Researcher: The target, an SgcJ/EcaC family oxidoreductase from Actinomycetes, is: MSTREQDIAAIERLVRDAARLQSDVDGFTGLLTEDAVIVNFGGRVVRGRAEIAEAMRQALASPLADVITENELEDIRFPRPDVALVGFVKHVSDRRDPKVRGAELEQRGRSTFVLVKEDGRWLVSYAQTTPIRA

The starting minibinder is: RRRRRRRFGGFSEEEEEMLQMLEDLLEKLYKFNFDPEVVERFIDLIEDFMKNGKVSDELLKFIIEVFSI

Where do they meet?

Modeller: The binder's first and third helices and its tail lie against the target's helical stretch from Ala55 to Leu64 and neighbouring strands carrying Asn40, Arg44 and Val92. All structures and outcomes here are computed, not measured. Swapped residues belong to the binder, and the partners they touch belong to the target.

Researcher: Lys28 hydrogen-bonds to Gln58, Asp57 forms a salt bridge with Arg96 near the like-charged Asp94, and Leu60 rests on Pro63, Val67 and Asp94. Is predicted binding better after Lys28Phe, Asp57Asn and Leu60Ala?

Modeller: No, worse, and no reliable placement emerges. Giving up polar partners and hydrophobic bulk together may be too costly.

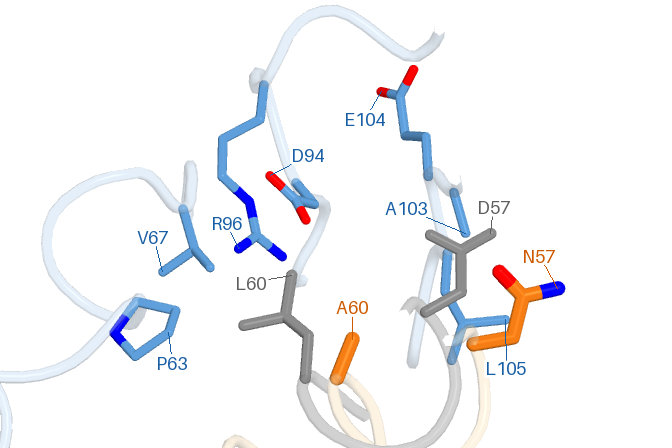
Asp57Asn and Leu60Ala near Pro63, Val67, Asp94 and Arg96, with old side chains gray, new ones orange and target residues blue. In every panel, a dashed line is a polar contact in that particular model; some don't hold up in repeat predictions, and the text doesn't count them.

Researcher: Met21 touches Ser62, Val55 touches Pro63 and bonds through its backbone to Arg96, and Glu65 shares a backbone hydrogen bond with Gly42. Is the Met21Glu, Val55Leu, Glu65Asn variant predicted to bind worse than the start?

Modeller: No, better, so all three are carried forward. Glu21 still touches Ser62, and Leu55 keeps Pro63 but loses Arg96. Asn65 retains Gly42, meets Phe41, and hydrogen-bonds to Gln107 and, through its backbone, Asn40. That network may explain the gain, though no swap is isolated.

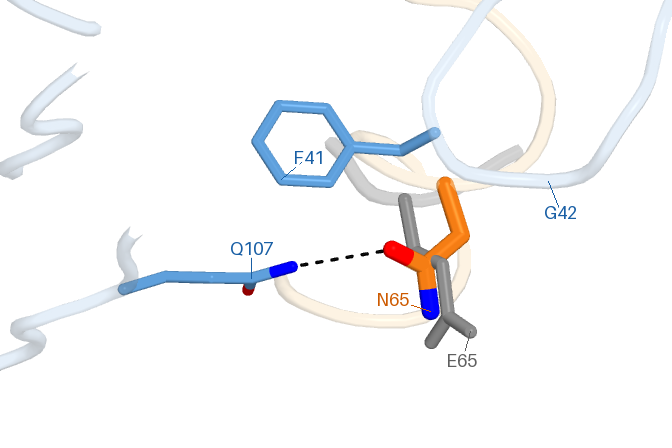
Glu65Asn beside Phe41, Gly42 and Gln107.

Researcher: Leu25 lies against Ser62, and Leu60 now against Asp94 and Leu105. Is the target expected to be bound less tightly after Leu25Val and Leu60Trp?

Modeller: Yes, less tightly, with no dependable binding position. Tryptophan may be too bulky there, or valine too short.

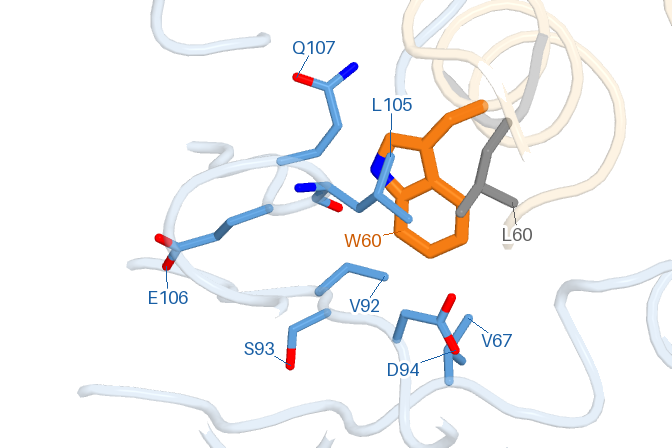
Leu60Trp among Val67, Val92, Asp94 and Leu105.

Researcher: Ser68 only hydrogen-bonds to Asn40 through its backbone. How does Ser68His compare with the best design so far?

Modeller: It probably outperforms it, and is kept. His68 preserves that bond, adds hydrogen bonds to Gln22 and Thr69, and packs against Thr69 and Val92. A ring with polar nitrogens seems to suit this partly polar, partly hydrophobic spot.

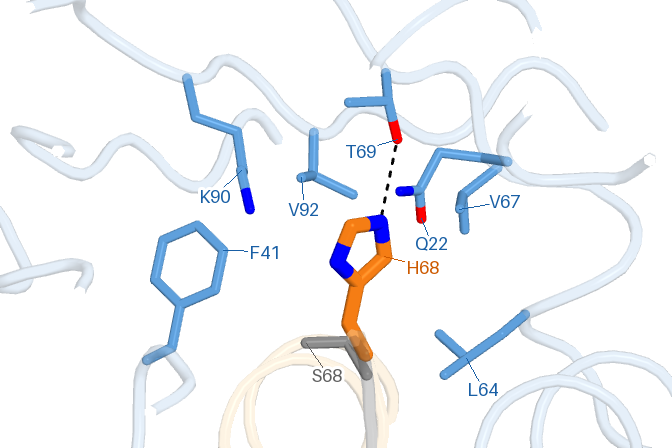
Ser68His near Gln22, Thr69 and Val92.

Researcher: Leu25 touches Ser62, Ile63 sits on Pro63 and Leu64, and Val66's backbone bonds to Asn40 and Arg44. Do Leu25Phe, Ile63Leu and Val66Ile weaken or strengthen the modelled grip?

Modeller: They weaken it. Leu63 keeps its partners, but Phe25 only grazes Arg44 and Gln58, and Ile66 loses Asn40. The binder's Met18 and Glu21 also lose contacts, suggesting that the added bulk displaces the first helix.

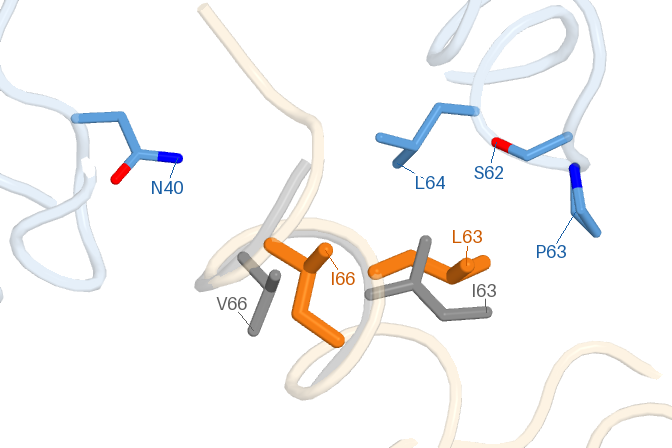
Ile63Leu and Val66Ile near Asn40, Pro63 and Leu64.

Researcher: Lys61 just brushes Leu105 and Gln107. Is Lys61Arg a predicted gain or loss?

Modeller: Seemingly neither, so lysine stays. Arg61 leans on Leu105 and hydrogen-bonds to Gln107 and the Glu106 backbone, but these additions bring no evident benefit.

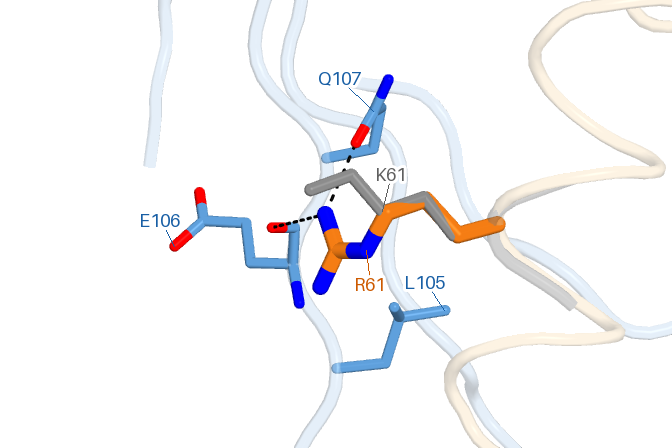
Lys61Arg beside Leu105, Glu106 and Gln107.

Researcher: Glu21 rests against Ala61 and Ser62. Is predicted binding better after Glu21Asp?

Modeller: No, it's worse. Asp21 hardly reaches Ala61 and loses Ser62. The charge is unchanged, so length probably matters; the original methionine also reached Ser62.

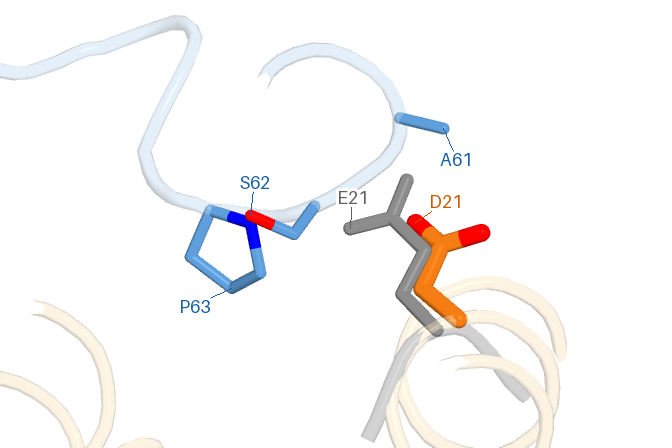
Glu21Asp near Ala61, Ser62 and Pro63.

Researcher: Lys28 lies against Gln58, and Phe32 against Arg44. Is the Lys28Val, Phe32Glu variant predicted to bind worse than the best design so far?

Modeller: No, better, and both swaps are adopted. Val28 still touches Gln58, while Glu32 forms a salt bridge with Arg44. The binder's Phe34 also meets Arg44, and its Ile69 backbone bonds to Lys90. Charge pairing is a plausible cause, though valine may contribute.

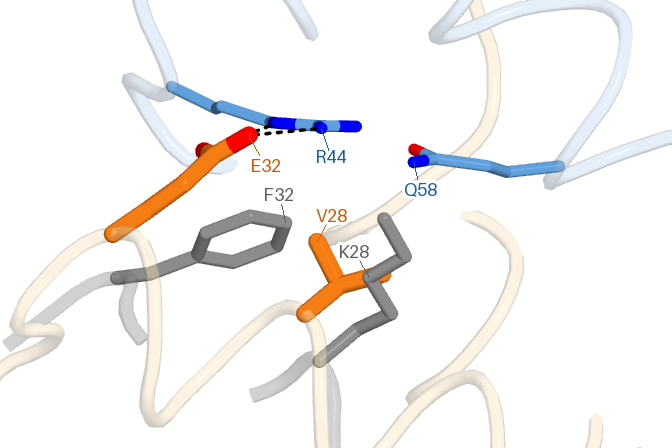
Lys28Val and Phe32Glu beside Gln58 and Arg44.

Researcher: Lys31 and Lys54 have no lasting contacts, and Ile63 sits on Pro63 and Leu64. Is the target expected to be bound less tightly after Lys31Arg, Lys54Thr and Ile63Leu?

Modeller: No, about equally tightly, and none is kept. Arg31 skims Gln58, Thr54 stays clear, and Leu63 covers the same patch, which apparently accepts either hydrophobic shape.

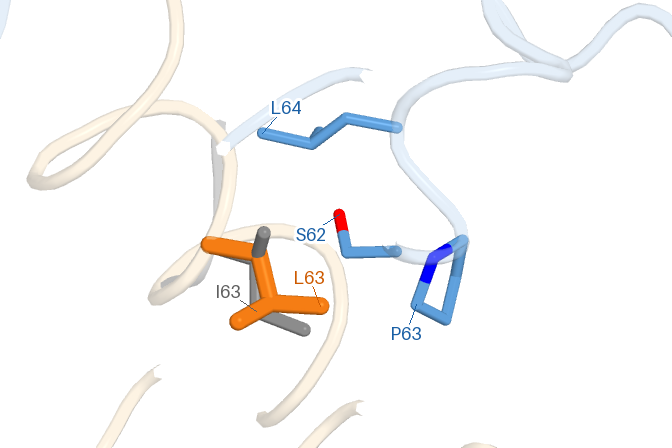
Ile63Leu beside Ser62, Pro63 and Leu64.

Researcher: Asp57 now lies near the like-charged Glu104, and Leu60 touches Asp94 and Leu105. How do Asp57Ala and Leu60Met compare with the best design so far?

Modeller: The pair probably underperforms it. Ala57 scarcely touches Glu104 and Leu105, and Met60 trades Asp94 for Pro63. The binder's Met18 and Glu21 lose their partners while its Val39 and Ile43 gain some, suggesting a shifted fit.

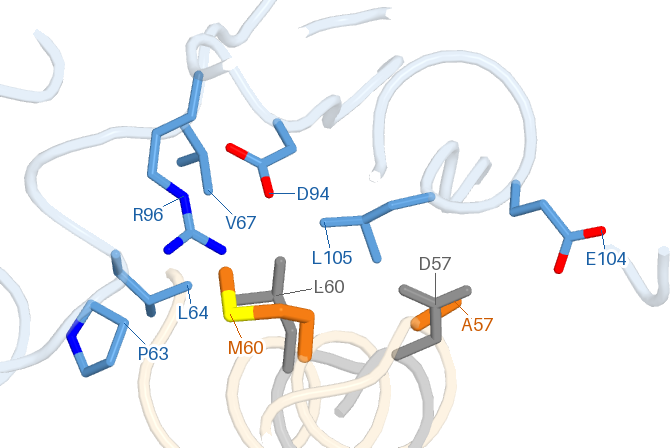
Leu60Met and Asp57Ala near Pro63, Asp94, Glu104 and Leu105.

Researcher: Met18 packs against Pro63. Does Met18Thr weaken or strengthen the modelled grip?

Modeller: It weakens it. Thr18 makes no lasting contact, and the binder's Glu21 and Leu25 come away from Ser62. Methionine's long hydrophobic chain probably helps seat this helix.

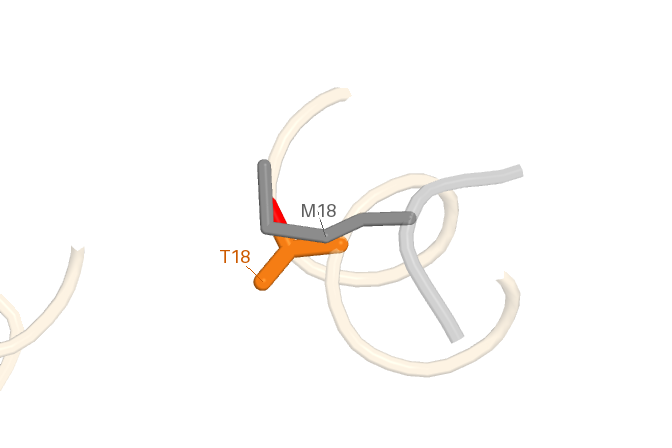
Met18Thr, with the old binder laid onto the new pose and no target residue close enough to draw.

Researcher: With Asp57 close to the negative Glu104, is Asp57Ala alone a predicted gain or loss?

Modeller: Seemingly a loss. Ala57 only brushes Leu105, and the binder's Met18 and Glu21 again lose their partners. Removing a repulsion might be expected to help, and the local contacts don't explain why it hurts.

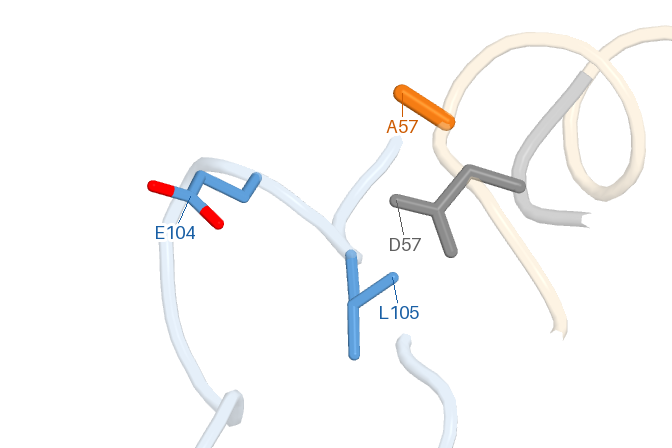
Asp57Ala near Glu104 and Leu105.

Researcher: Tyr30 and Asn52 have no stable partners, and Leu60 touches Asp94 and Leu105. Is predicted binding better after Tyr30Ile, Asn52Tyr and Leu60Met?

Modeller: Not better; about unchanged, so these are set aside. Ile30 and Tyr52 stay off the target, and Met60 keeps both partners and adds Pro63. Methionine seems tolerated, which points to Asp57Ala in the earlier pair.

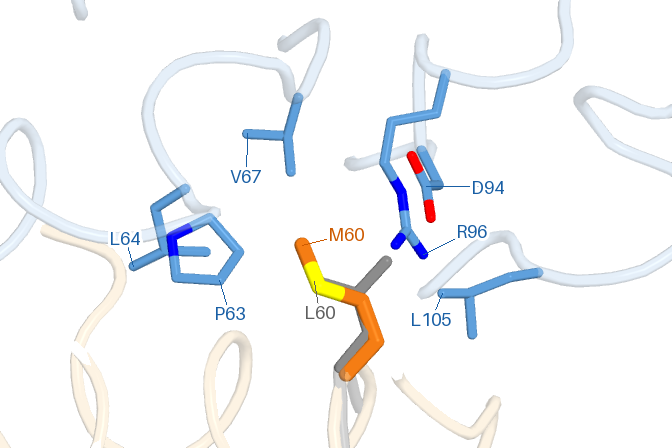
Leu60Met near Pro63, Asp94 and Leu105.

Researcher: Val28 touches Gln58, and Glu32 pairs with Arg44. Is the Val28Gln, Glu32Asn variant predicted to bind worse than the best design so far?

Modeller: Yes, far worse. Neither new residue holds a contact, and the binder's Met18 and Glu21 lose theirs. Losing the salt bridge and the valine's packing together probably unseats the first helix.

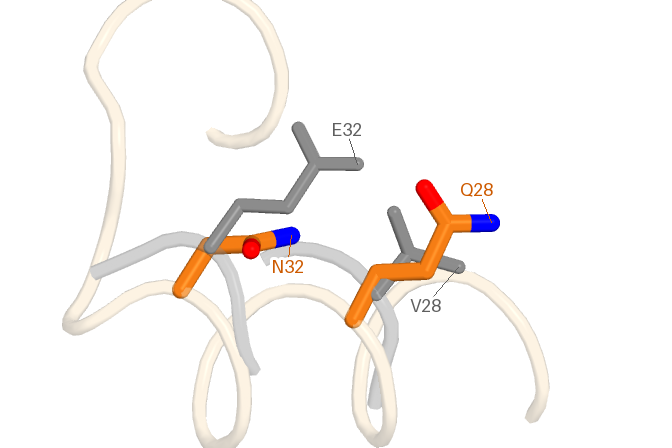
Val28Gln and Glu32Asn, with the old binder laid onto the new pose and no target residue close enough to draw.

Researcher: Phe67 lightly touches Asn40, Arg44, Ala59 and Leu64, while His68 engages Gln22, Asn40, Thr69 and Val92. Is the target expected to be bound less tightly after Phe67Leu and His68Asn?

Modeller: Yes, much less tightly, and the binder finds no convincing position. Removing two adjacent rings may undo the tail's fit, but their shares can't be separated.

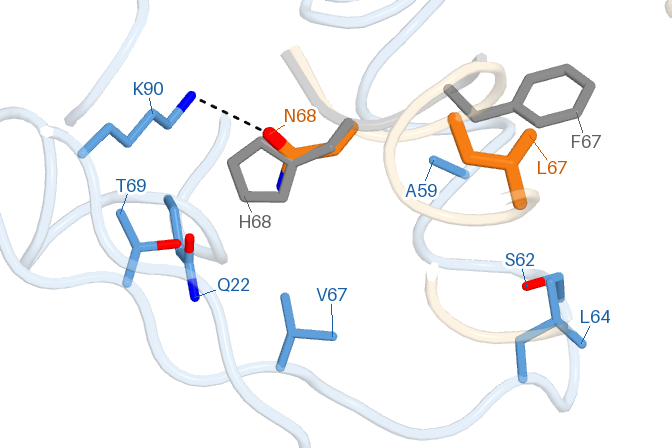
His68Asn and Phe67Leu near Gln22, Ala59, Leu64 and Thr69.

Researcher: Glu32 has its salt bridge with Arg44, and Leu55 rests on Pro63. How do Glu32Gln and Leu55Ile compare with the best design so far?

Modeller: They probably underperform it. Gln32 offers Arg44 only a neutral hydrogen bond, and Ile55 just grazes Pro63 and Arg96. Either the lost charge or the looser packing could be responsible.

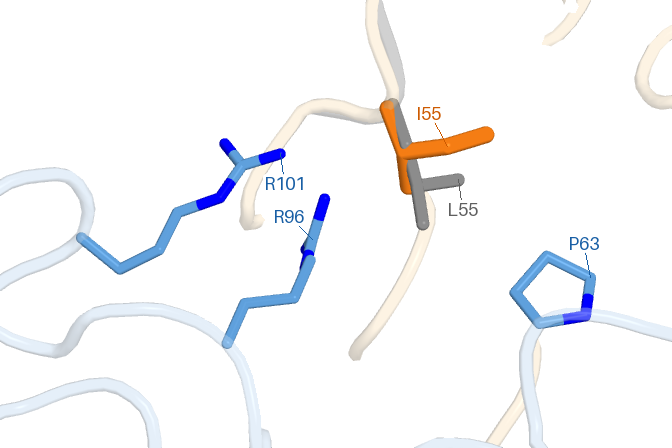
Leu55Ile near Pro63, Arg96 and Arg101.

Researcher: His68 reaches Gln22, Thr69 and Val92 as well as Asn40. Does His68Gly weaken or strengthen the modelled grip?

Modeller: It weakens it. Only the backbone bond to Asn40 survives, as with the original serine, which suggests that the histidine side chain supplies the advantage.

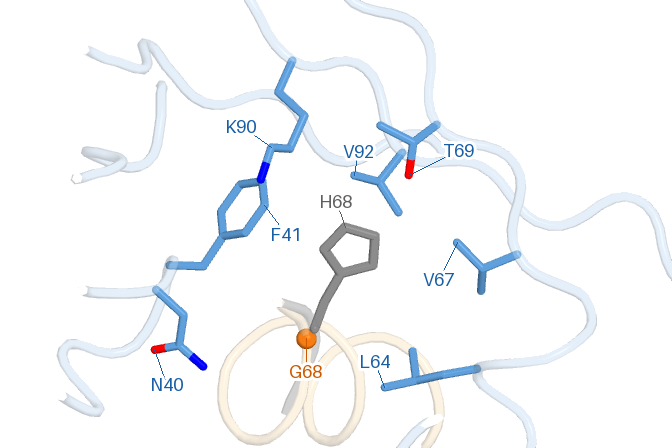
His68Gly near Asn40, Thr69 and Val92.

Researcher: Glu32 pairs with the positive Arg44. Is Glu32Tyr a predicted gain or loss?

Modeller: Seemingly a loss. Tyr32 makes only glancing contact with Arg44 and Gln58, and the binder's Ile69 loses its bond to Lys90. This single swap supports a preference for an acid over an aromatic ring here.

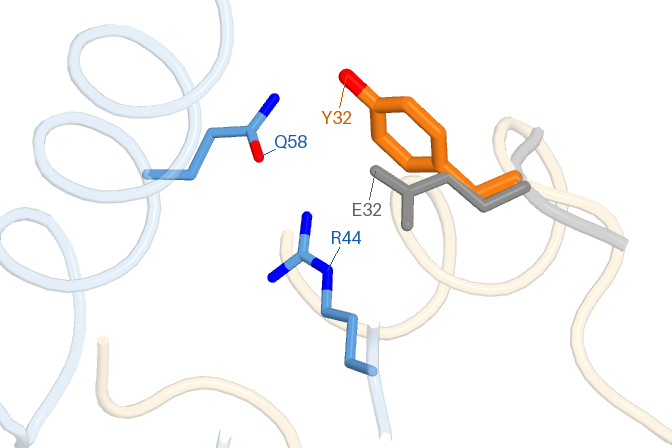
Glu32Tyr near Arg44 and Gln58.

Researcher: Glu32 pairs with Arg44, and Asn65 engages Asn40, Phe41, Gly42 and Gln107. Is predicted binding better after Glu32Gln and Asn65Leu?

Modeller: No, worse. Gln32 again reduces the salt bridge to a hydrogen bond. Leu65 keeps the backbone bonds and Phe41, but its nonpolar side chain cannot bond to Gln107. Either change may account for the decline.

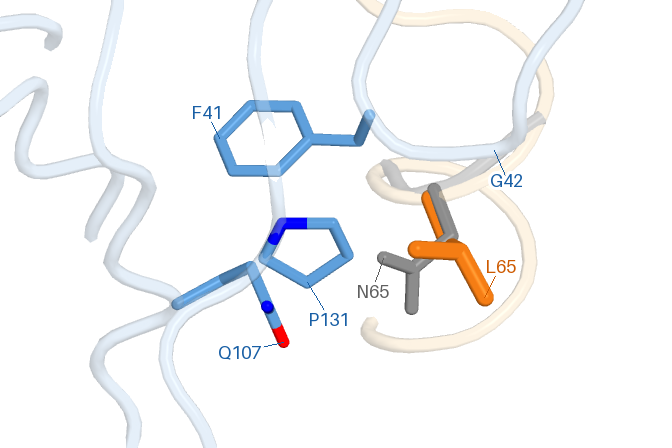
Asn65Leu near Phe41, Gly42 and Gln107.

Researcher: Which design is best overall?

Modeller: The one carrying Met21Glu, Lys28Val, Phe32Glu, Val55Leu, Glu65Asn and Ser68His. It is predicted to bind far better than the start, with a confidently modelled interface.

Its sequence is: RRRRRRRFGGFSEEEEEMLQELEDLLEVLYKENFDPEVVERFIDLIEDFMKNGKLSDELLKFIINVFHI

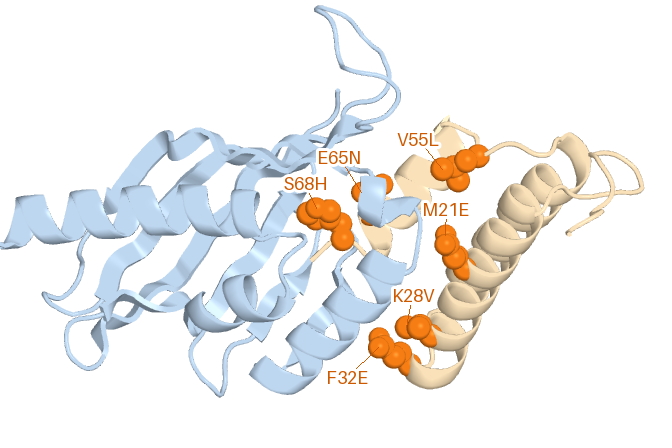
The whole final complex, with the target pale blue, the binder pale orange and side chains that differ from the start as orange spheres.

Researcher: What does this target want from a binder?

Modeller: The predictions favor a hydrophobic centre with well-matched polar groups around it. The binder's Met18, Leu55 and Ile63 cover the target's Pro63, while its Ile64 meets Phe41, Leu64 and Val92, and its Ile69 meets Ile38, Ala55 and Met56. Leucine or methionine suits binder position 60, and leucine seems acceptable at 63.

Near the tail, they favor histidine at 68 for the target's Gln22, Thr69 and Val92, and probably asparagine at 65 for Gln107, alongside backbone bonds to Asn40 and Gly42. The first helix does best with glutamate at 32 facing Arg44, and a side chain at 21 long enough to reach Ser62; valine at 28 fits against Gln58.

They disfavor shortening the binder's Met18 or Glu21, neutralizing Glu32, removing the His68 ring, or replacing Asp57 with alanine despite its acidic neighbour. Very small or bulky residues at 60, and replacements for Leu25, also look risky, although those appear only in combination with other swaps.